# Designing a nanobody against Roseibacillus acylphosphatase

The target, acylphosphatase from Roseibacillus: MIARQTIFEGRVQGVGFRYSCKELAKGYDLTGSVENLPDGTVRLILQGEAHEIDEYLQDLSEESALAHHIKGSLTTPVEVDENRIGFLILK

The starting nanobody, numbered sequentially along its chain: QVQLQESGGGLVQAGGSLRLSCAASGNISSIRSTGWYRQAPGKERELVASIGRSGSTYYADSVKGRFTISRDNAKNTVYLQMNSLKPEDTAVYYCAAVVLTFSNPDTQLQRFTEYWGQGTQVTVSS

Predicted structure:
């Protein structure tokens, strides 16, 4: 069990990005959240097994229409939140 | 670097069909996703269909059921089959490919670039 944050840069707000992230999460055994940040980026938190997080991020960048909106991403480790339940869209 | 060449545009009557082709050359193994955009006069460019690395597809609501995107890996070509064409489909159609241009596995930093063709005109007359 680990947790990672990915910051997405590009045309990522106002395009259904957060909803698409939640829909994709349904195919993985992950918890987390996604939110728009004031600087125009999107913060994605994924918590679970490392291989599930890696497969999620690869699918997002290679198979989804979201690939056409992403110009860059940066993934960093964060602390596990043991109280996290499900996958939430935050504001 | 990736180069994209569109073909197959033209004039067609409403209800007709066209097939657009997007041939890719250069560093094609780095392509993550290929899409078709269109831009009508006075409107913003919009993504109408895309196909991912393993063949997953996306369609805009305005073209679902009428357009089909496909890929021929042997020819490095992505196709857009456009059926039941309407005057509202009149636009310049652009092929675009998303390429991963940088990846640092230690920091998991990734950079993506979108390469574009020159566009092909599709005109649908009533």
């Amino acid at each position: 069990m680990i947790a990672r944050q990915t910051i997405f840069e590009g045309r990522v707000q106002g395009v259904g990005f957060r909803y698409s992230c939640k829909e994709l999460a349904k195919g993985y055994d992950l918890t987390g959240s996604v939110e728009n940040l004031p600087d125009g980026t999107v913060r994605l938190i994924l918590q679970g097994e490392a291989h599930e997080i890696d497969e999620y991020l690869q699918d997002l960048s290679e198979e989804s229409a979201l690939a056409h909106h992403i110009k860059g991403s940066l993934t960093t480790p964060v602390e596990v939140d043991e109280n996290r339940i499900g996958f939430l869209i935050l504001k | 670097q990736v180069q994209l060449q569109e073909s197959g545009g033209g004039l067609v009557q409403a209800g007709g069909s066209l097939r657009l082709s997007c041939a890719a050359s250069g560093n094609i193994s780095s392509i993550r996703s290929t899409g078709w955009y269109r831009q009508a006069p006075g409107k913003e460019r919009e993504l109408v269909a895309s196909i991912g690395r393993s063949g997953s597809t996306y369609y805009a609501d305005s073209v679902k059921g009428r357009f089909t995107i496909s890929r021929d890996n042997a020819k490095n070509t992505v196709y857009l089959q456009m059926n039941s064409l309407k005057p509202e489909d009149t636009a310049v159609y652009y092929c675009a490919a998303v390429v991963l241009t940088f990846s640092n596995p230690d920091t998991q930093l990734q950079r993506f670039t979108e390469y574009w063709g020159q566009g092909t005109q599709v005109t649908v007359s009533s």

All structures and binding effects here are model predictions, and experiments might show something different.

Step 1. Problem: The binder's Tyr58, in CDR2, rests against target Ala65. Is changing Tyr58 to Leu predicted to improve, impair or maintain binding? Solution: It likely impairs binding severely, so the starting design remains the baseline. The variant cannot be placed reliably on the target. A flat aromatic ring probably covers the small alanine better than a shorter, branched side chain does.

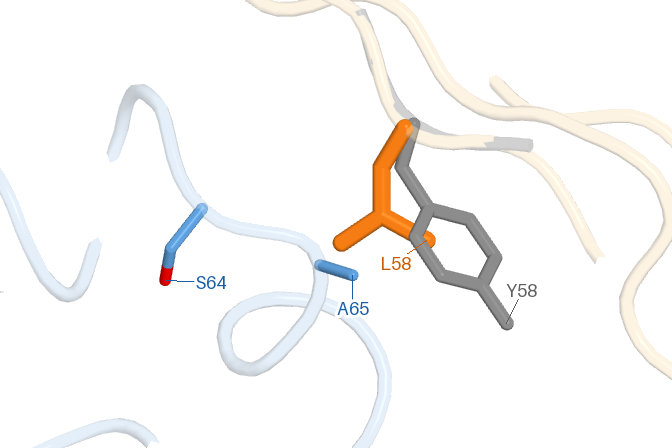
Tyr58 to Leu, overlaid on the earlier design's pose near Ser64 and Ala65, with the old side chain gray, the new one orange and target residues blue. Each close-up shows one of several predicted models, with close polar atoms joined by dashes; only those that persist from model to model count as bonds in the text.

Step 2. Problem: In the binder's CDR3, Thr101 has no steady target contact, while Glu114 hydrogen-bonds to target His68. Is a variant taking Thr101 to Val and Glu114 to Tyr likely to gain or lose affinity? Solution: It is likely to lose a great deal, and the baseline stays. No dependable pose emerges. Removing the carboxylate that partners His68 is a plausible cause, though the Thr101 replacement could also matter.

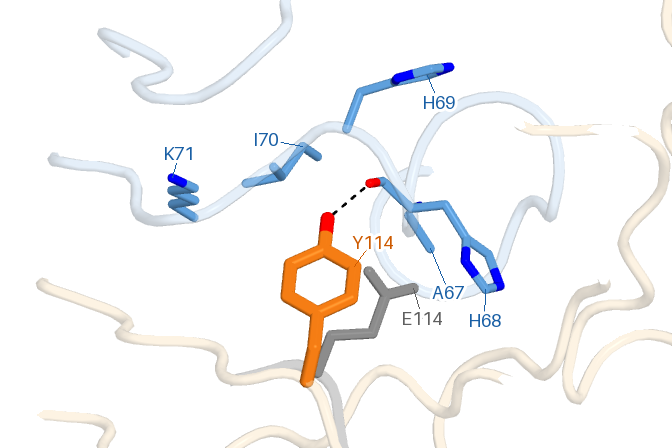
Glu114 to Tyr, with the target stretch from Ala67 to Lys71.

Step 3. Problem: Also in CDR3, Ser103 makes no lasting contact, and Gln108 lies against target Thr75, their backbones hydrogen-bonded. Does changing Ser103 to Arg and Gln108 to Gly reduce predicted binding? Solution: No, it increases it greatly, and this variant becomes the baseline. Gly108 keeps the backbone bond, while Arg103 finds no steady partner. In CDR2, Ser50 and Ser56 gain hydrogen bonds to target Ser64, as some contacts with target Glu62, Glu63 and His68 disappear. Glycine's flexibility may let the nanobody settle differently, but neither replacement can be credited alone.

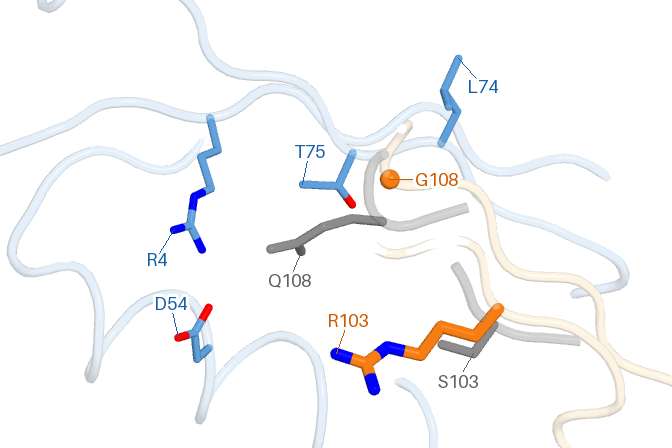
Gln108 to Gly and Ser103 to Arg, with target Arg4, Asp54, Leu74 and Thr75.

Step 4. Problem: The binder's Gln110 pairs backbone to backbone with Ser73, on a target strand, and makes a further hydrogen bond to it. Should changing Gln110 to Leu improve, impair or maintain binding in the model? Solution: It likely impairs binding sharply, so it is dropped. The backbone pairing survives, but leucine's nonpolar side chain cannot hydrogen-bond. The interface also shifts: binder Tyr37 reaches target Arg11 and His68, while binder Arg53 loses its salt bridge to target Glu62. Glutamine may help hold CDR3 in a position that suits the other loops.

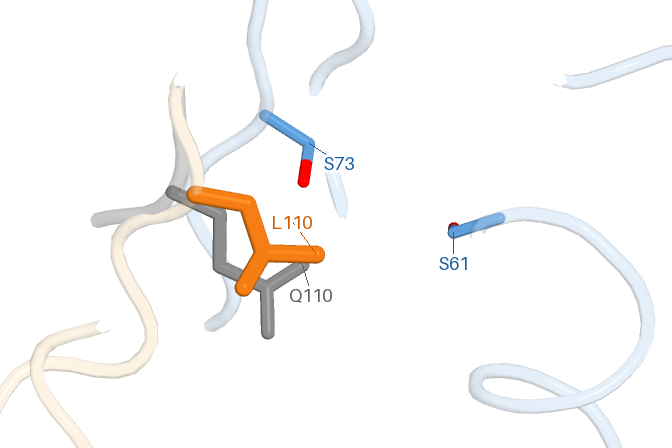
Gln110 to Leu, with target Ser61 and Ser73.

Step 5. Problem: In the baseline, CDR1's Arg32 leans on target Glu62 without forming a salt bridge. Would changing Arg32 to Lys be expected to gain or lose affinity? Solution: A gain is likely, and Lys32 joins the baseline. Lysine keeps the contact and forms a salt bridge with Glu62. Both side chains are positive, so the advantage is probably geometric, with lysine's compact tip meeting the carboxylate more easily in this pose.

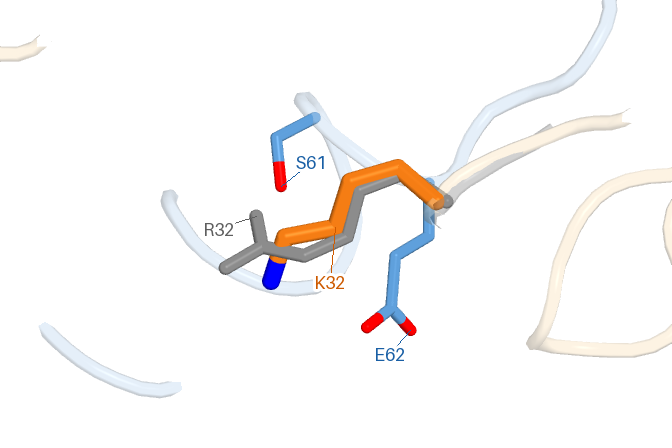
Arg32 to Lys, with target Ser61 and Glu62.

Step 6. Problem: In CDR2, Ser54 only grazes target Glu62. Tyr58 covers target Ser64 and Ala65 and has a backbone hydrogen bond with Ser64. Does changing Ser54 to Arg and Tyr58 to Phe weaken modelled binding? Solution: No, it strengthens it, and both replacements enter the baseline. Arg54 reaches Asp59 on a target helix, lying against it and forming a salt bridge. Phe58 preserves tyrosine's contacts, suggesting that the hydroxyl is dispensable. The new charge pair is an appealing explanation, although this step does not separate the two replacements.

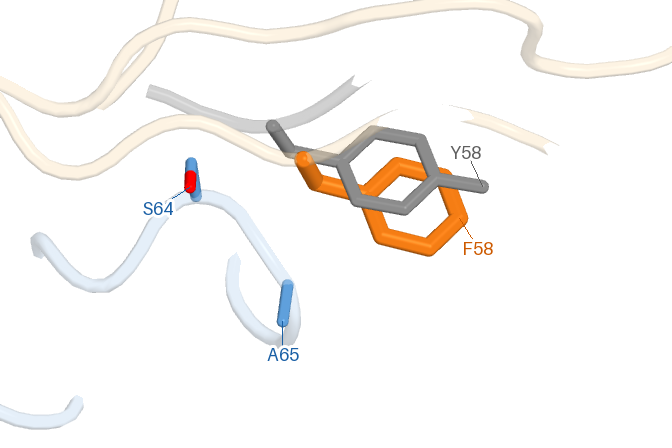
Tyr58 to Phe, with target Ser64 and Ala65.

Step 7. Problem: The binder's Gly52, in CDR2, brushes target Glu62 and Ser64, and Gly108 pairs with the backbone of target Thr75. Is changing Gly52 to Val and Gly108 to Asp predicted to improve, impair or maintain binding? Solution: It likely impairs binding heavily, and both glycines stay. Val52 presses against target Glu63, and Asp108 touches Thr75 without the backbone bond. Binder Lys32 trades its salt bridge for hydrogen bonds to the target backbone. Either added side chain may be pushing a closely fitted loop out of place.

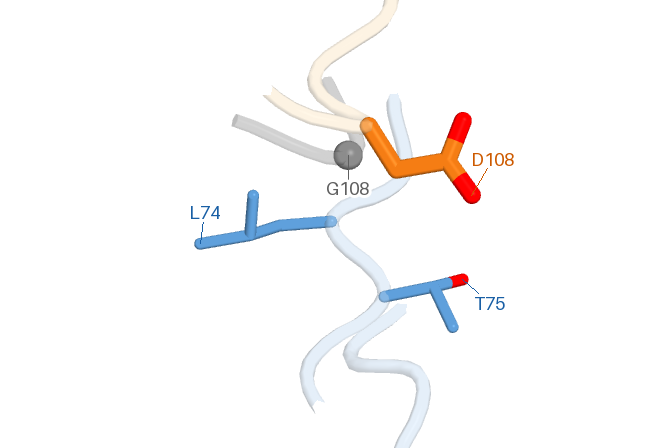
Gly108 to Asp, with target Leu74 and Thr75.

Step 8. Problem: The binder's Lys32 and Arg54 form salt bridges with target Glu62 and Asp59, respectively. Is a variant taking Lys32 to Arg and Arg54 to Ser likely to gain or lose affinity? Solution: It is likely to lose affinity, so the baseline stands. Arg32 still touches Glu62 and hydrogen-bonds to target Ser61, while Ser54 makes only glancing contact with Glu62. Both salt bridges are gone, which supports the idea that this acidic patch rewards well-placed positive charges.

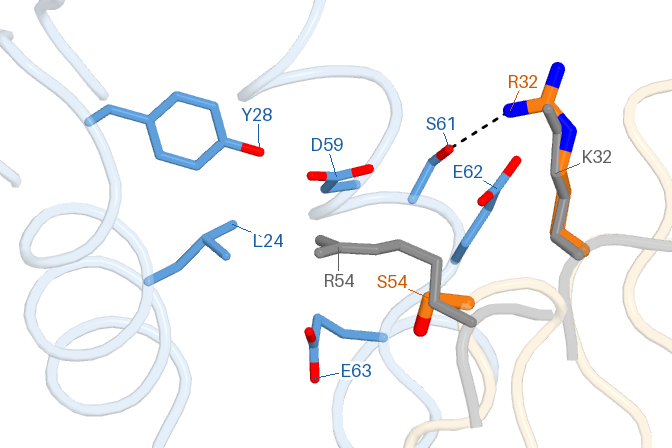
Lys32 to Arg and Arg54 to Ser, with target residues including Asp59, Ser61 and Glu62.

Step 9. Problem: The binder's Gly52 lightly touches target Glu62 and Ser64, and its neighbour Arg53 lies along Glu62 in a salt bridge. Does changing Gly52 to Asn and Arg53 to Tyr reduce predicted binding? Solution: Yes, by a wide margin, and neither is kept. Both new residues hydrogen-bond to Glu62, but the salt bridge is lost, and binder Lys32 and Arg54 no longer sit snugly against their acidic partners. Neutral hydrogen bonds may be a poor substitute for the charge pair, or position 52 may lack room for a side chain.

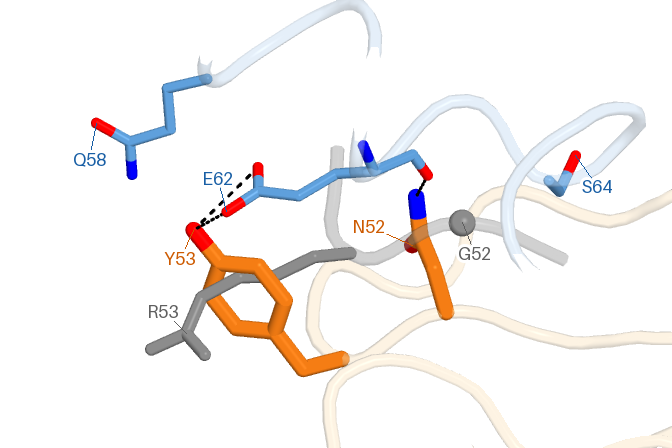
Arg53 to Tyr and Gly52 to Asn, with target Gln58, Glu62 and Ser64.

Step 10. Problem: The binder's Arg54 pairs with target Asp59, and CDR3's Arg111 forms a salt bridge with Glu9 on a target strand. Should changing Arg54 to Tyr and Arg111 to Asn improve, impair or maintain modelled binding? Solution: It likely impairs binding badly, leaving the baseline unchanged. The model finds no convincing arrangement for the complex. Each replacement removes a positive charge facing an acidic residue, so either or both could be responsible.

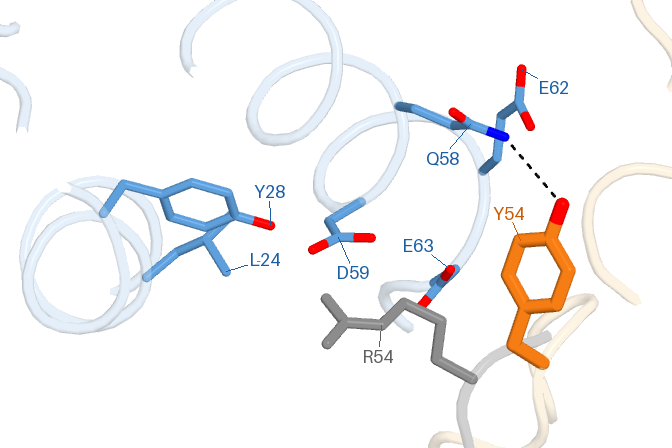
Arg54 to Tyr, with target residues including Tyr28, Asp59 and Glu62.

Step 11. Problem: The binder's Thr107 skims target Leu74, Thr75 and Thr76, while Gln110 in this baseline holds target Ser73 through its backbone alone. Would changing Thr107 to Ala and Gln110 to His be expected to gain or lose affinity? Solution: A loss is likely, and the pair is set aside. His110 keeps the backbone bond, and Ala107 still skims Leu74 and Thr75. Such small differences in contact do not explain the decline.

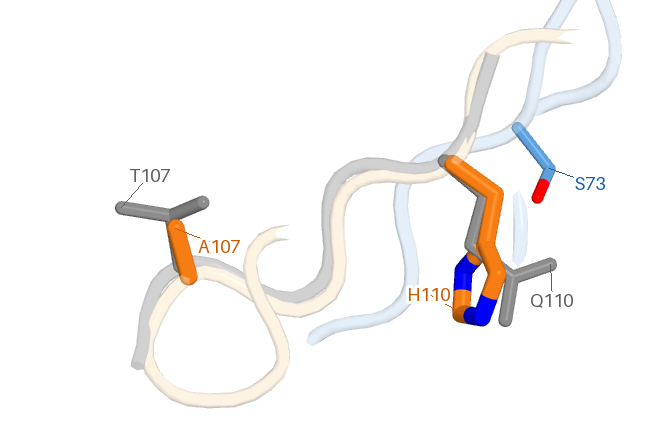
Gln110 to His and Thr107 to Ala, with target Ser73.

Step 12. Problem: In CDR3, Val98 nestles against target Ala67 and His68, and Leu109 meets target Leu74. Does changing Val98 to Gly and Leu109 to Phe weaken predicted binding? Solution: Yes, greatly, and the baseline holds. The variant's position on the target is uncertain. Glycine would remove the nonpolar surface beside His68, while phenylalanine might be too bulky beside Leu74, and the two effects cannot be told apart.

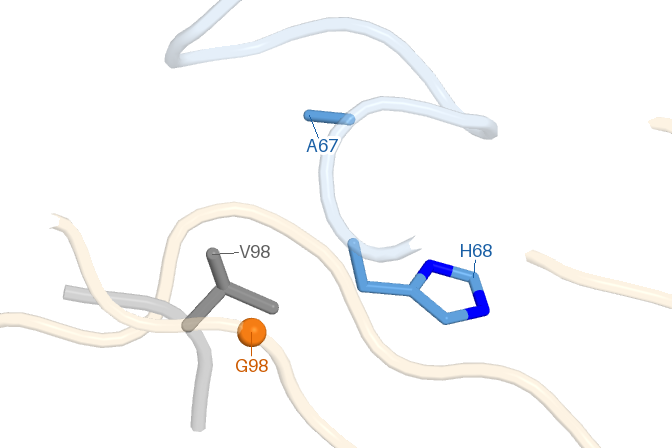
Val98 to Gly, with target Ala67 and His68.

Step 13. Problem: CDR1's Ser33 sits against target His68 and hydrogen-bonds to it, while binder Arg54 pairs with target Asp59. Is changing Ser33 to Gly and Arg54 to Ser predicted to improve, impair or maintain binding? Solution: It likely impairs binding severely, so neither is adopted. No reliable pose is found. Ser54 is compatible with a defined pose in step 8, which hints that losing Ser33's hydroxyl adds to the damage, though that replacement is not tested alone.

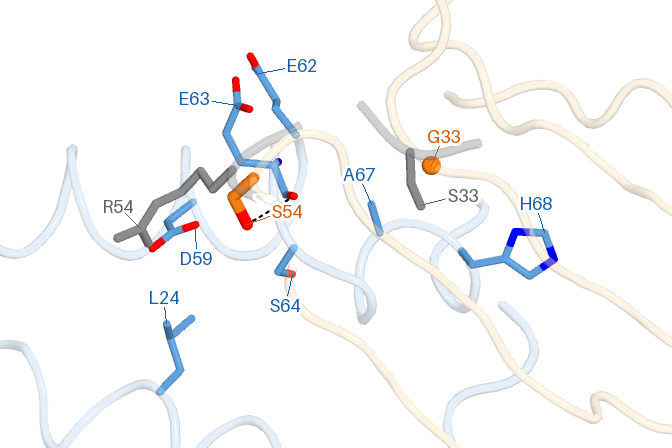
Arg54 to Ser and Ser33 to Gly, with target residues including Asp59, Glu62 and His68.

Step 14. Problem: CDR2's Ser50 hydrogen-bonds to the backbone of target Ser64, and binder Arg111 pairs with target Glu9. Is a variant taking Ser50 to Tyr and Arg111 to His likely to gain or lose affinity? Solution: It is likely to lose much of its affinity, and it is discarded. The model cannot settle on a binding position. Tyrosine may crowd the target loop, and histidine, shorter than arginine and usually neutral, is unlikely to preserve the salt bridge.

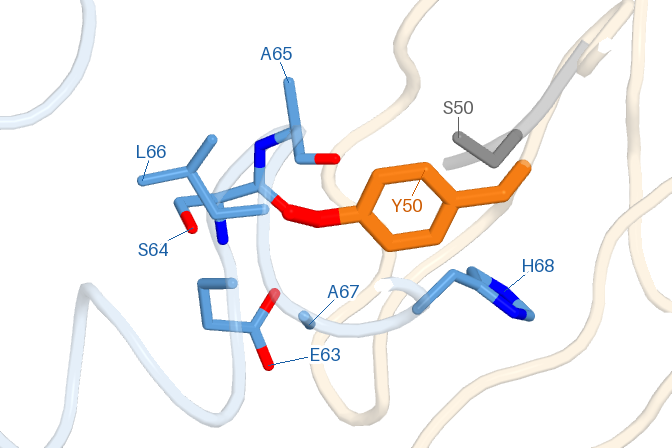
Ser50 to Tyr, with the target stretch from Glu63 to His68.

Step 15. Problem: The binder's Lys32 forms a salt bridge with target Glu62, while Phe58 covers target Ser64 and Ala65 and has a backbone hydrogen bond with Ser64. Does changing Lys32 to Arg and Phe58 to Trp reduce predicted binding? Solution: No, binding holds at about the same level, and the baseline stays. Arg32 exchanges the salt bridge for a hydrogen bond to target Ser61. Trp58 covers the same residues, without the backbone bond. The larger ring may offset these losses, or they may matter little in this design.

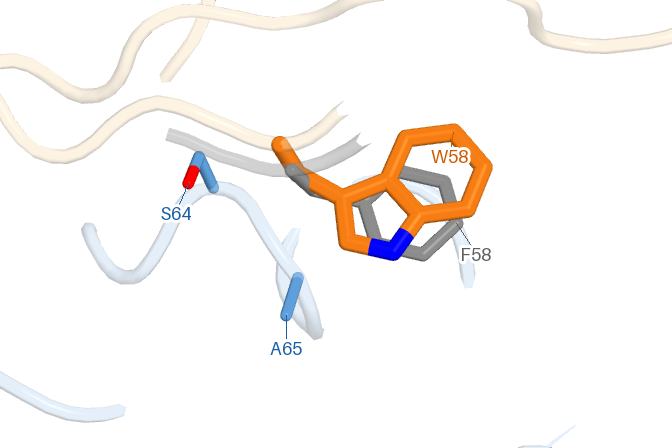
Phe58 to Trp, with target Ser64 and Ala65.

Step 16. Problem: The binder's Ser33 hydrogen-bonds to target His68, and Arg54 makes its salt bridge with target Asp59. Should changing Ser33 to Val and Arg54 to Tyr improve, impair or maintain binding in the model? Solution: It likely impairs binding steeply, and the baseline is retained. The complex has no trustworthy pose. Valine cannot supply serine's hydrogen bond, and tyrosine lacks arginine's charge. Tyr54 also appears in step 10's large predicted loss, so Val33 cannot be singled out.

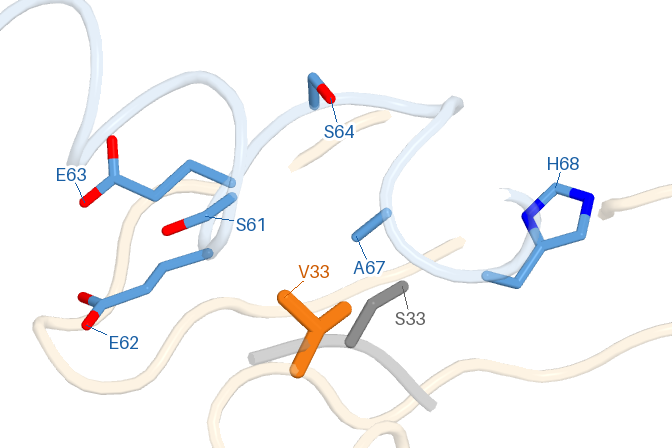
Ser33 to Val, with target residues including Glu62, Ala67 and His68.

Step 17. Problem: The binder's Arg53 forms a salt bridge with target Glu62, and Gln110 pairs with the backbone of target Ser73. Would changing Arg53 to Tyr and Gln110 to Tyr be expected to gain or lose affinity? Solution: A large loss is likely, so neither is carried forward. The variant cannot be positioned with any certainty. Losing the charge at 53 and adding a bulky ring at 110 could both contribute.

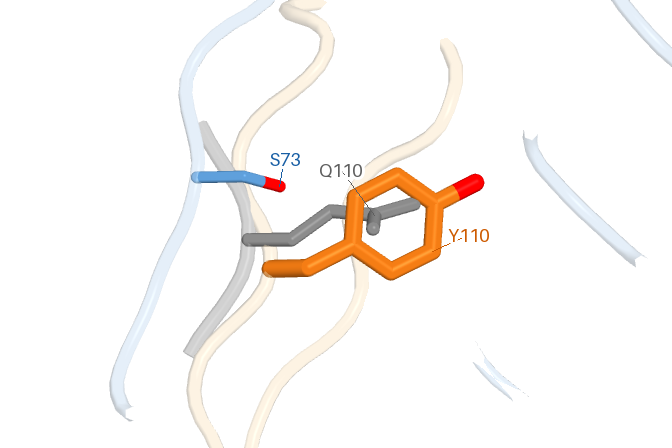
Gln110 to Tyr, with target Ser73.

The best design overall is the baseline from step 6: QVQLQESGGGLVQAGGSLRLSCAASGNISSIKSTGWYRQAPGKERELVASIGRRGSTFYADSVKGRFTISRDNAKNTVYLQMNSLKPEDTAVYYCAAVVLTFRNPDTGLQRFTEYWGQGTQVTVSS

It carries Arg32 to Lys, Ser54 to Arg, Tyr58 to Phe, Ser103 to Arg and Gln108 to Gly. It is predicted to bind far better than the starting nanobody, and the model is confident in its interface.

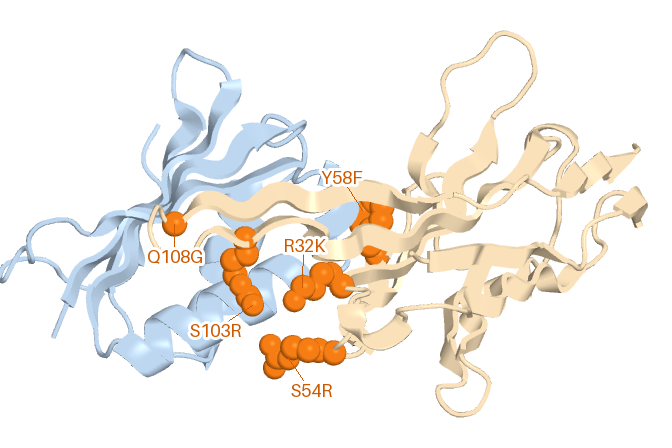
The final complex, with the target pale blue, the binder pale orange and side chains that differ from the start shown as orange spheres.

For this target, the predictions favor positive side chains facing its acidic residues: binder Lys32 and Arg53 at Glu62, Arg54 at Asp59, and Arg111 at Glu9. Target His68 sits among the binder's polar Ser33 and Glu114 and nonpolar Leu47 and Val98. The target's Ser64 and Ala65 suit an aromatic ring at binder position 58, with small hydrogen-bonding serines at 50 and 56.

Along the target strand from Lys71 to Thr75, the predictions favor backbone pairing through binder Gly108, Gln110 and Phe112, with Leu109 against target Leu74 and the Phe112 ring against target Ser61, Ile70 and Lys71.

The clearest things to avoid are leucine at binder positions 58 and 110, each predicted to be very costly on its own. Paired replacements also argue, less directly, against removing the positive charges, stripping His68 of its partners, or adding bulk at binder positions 50 and 52.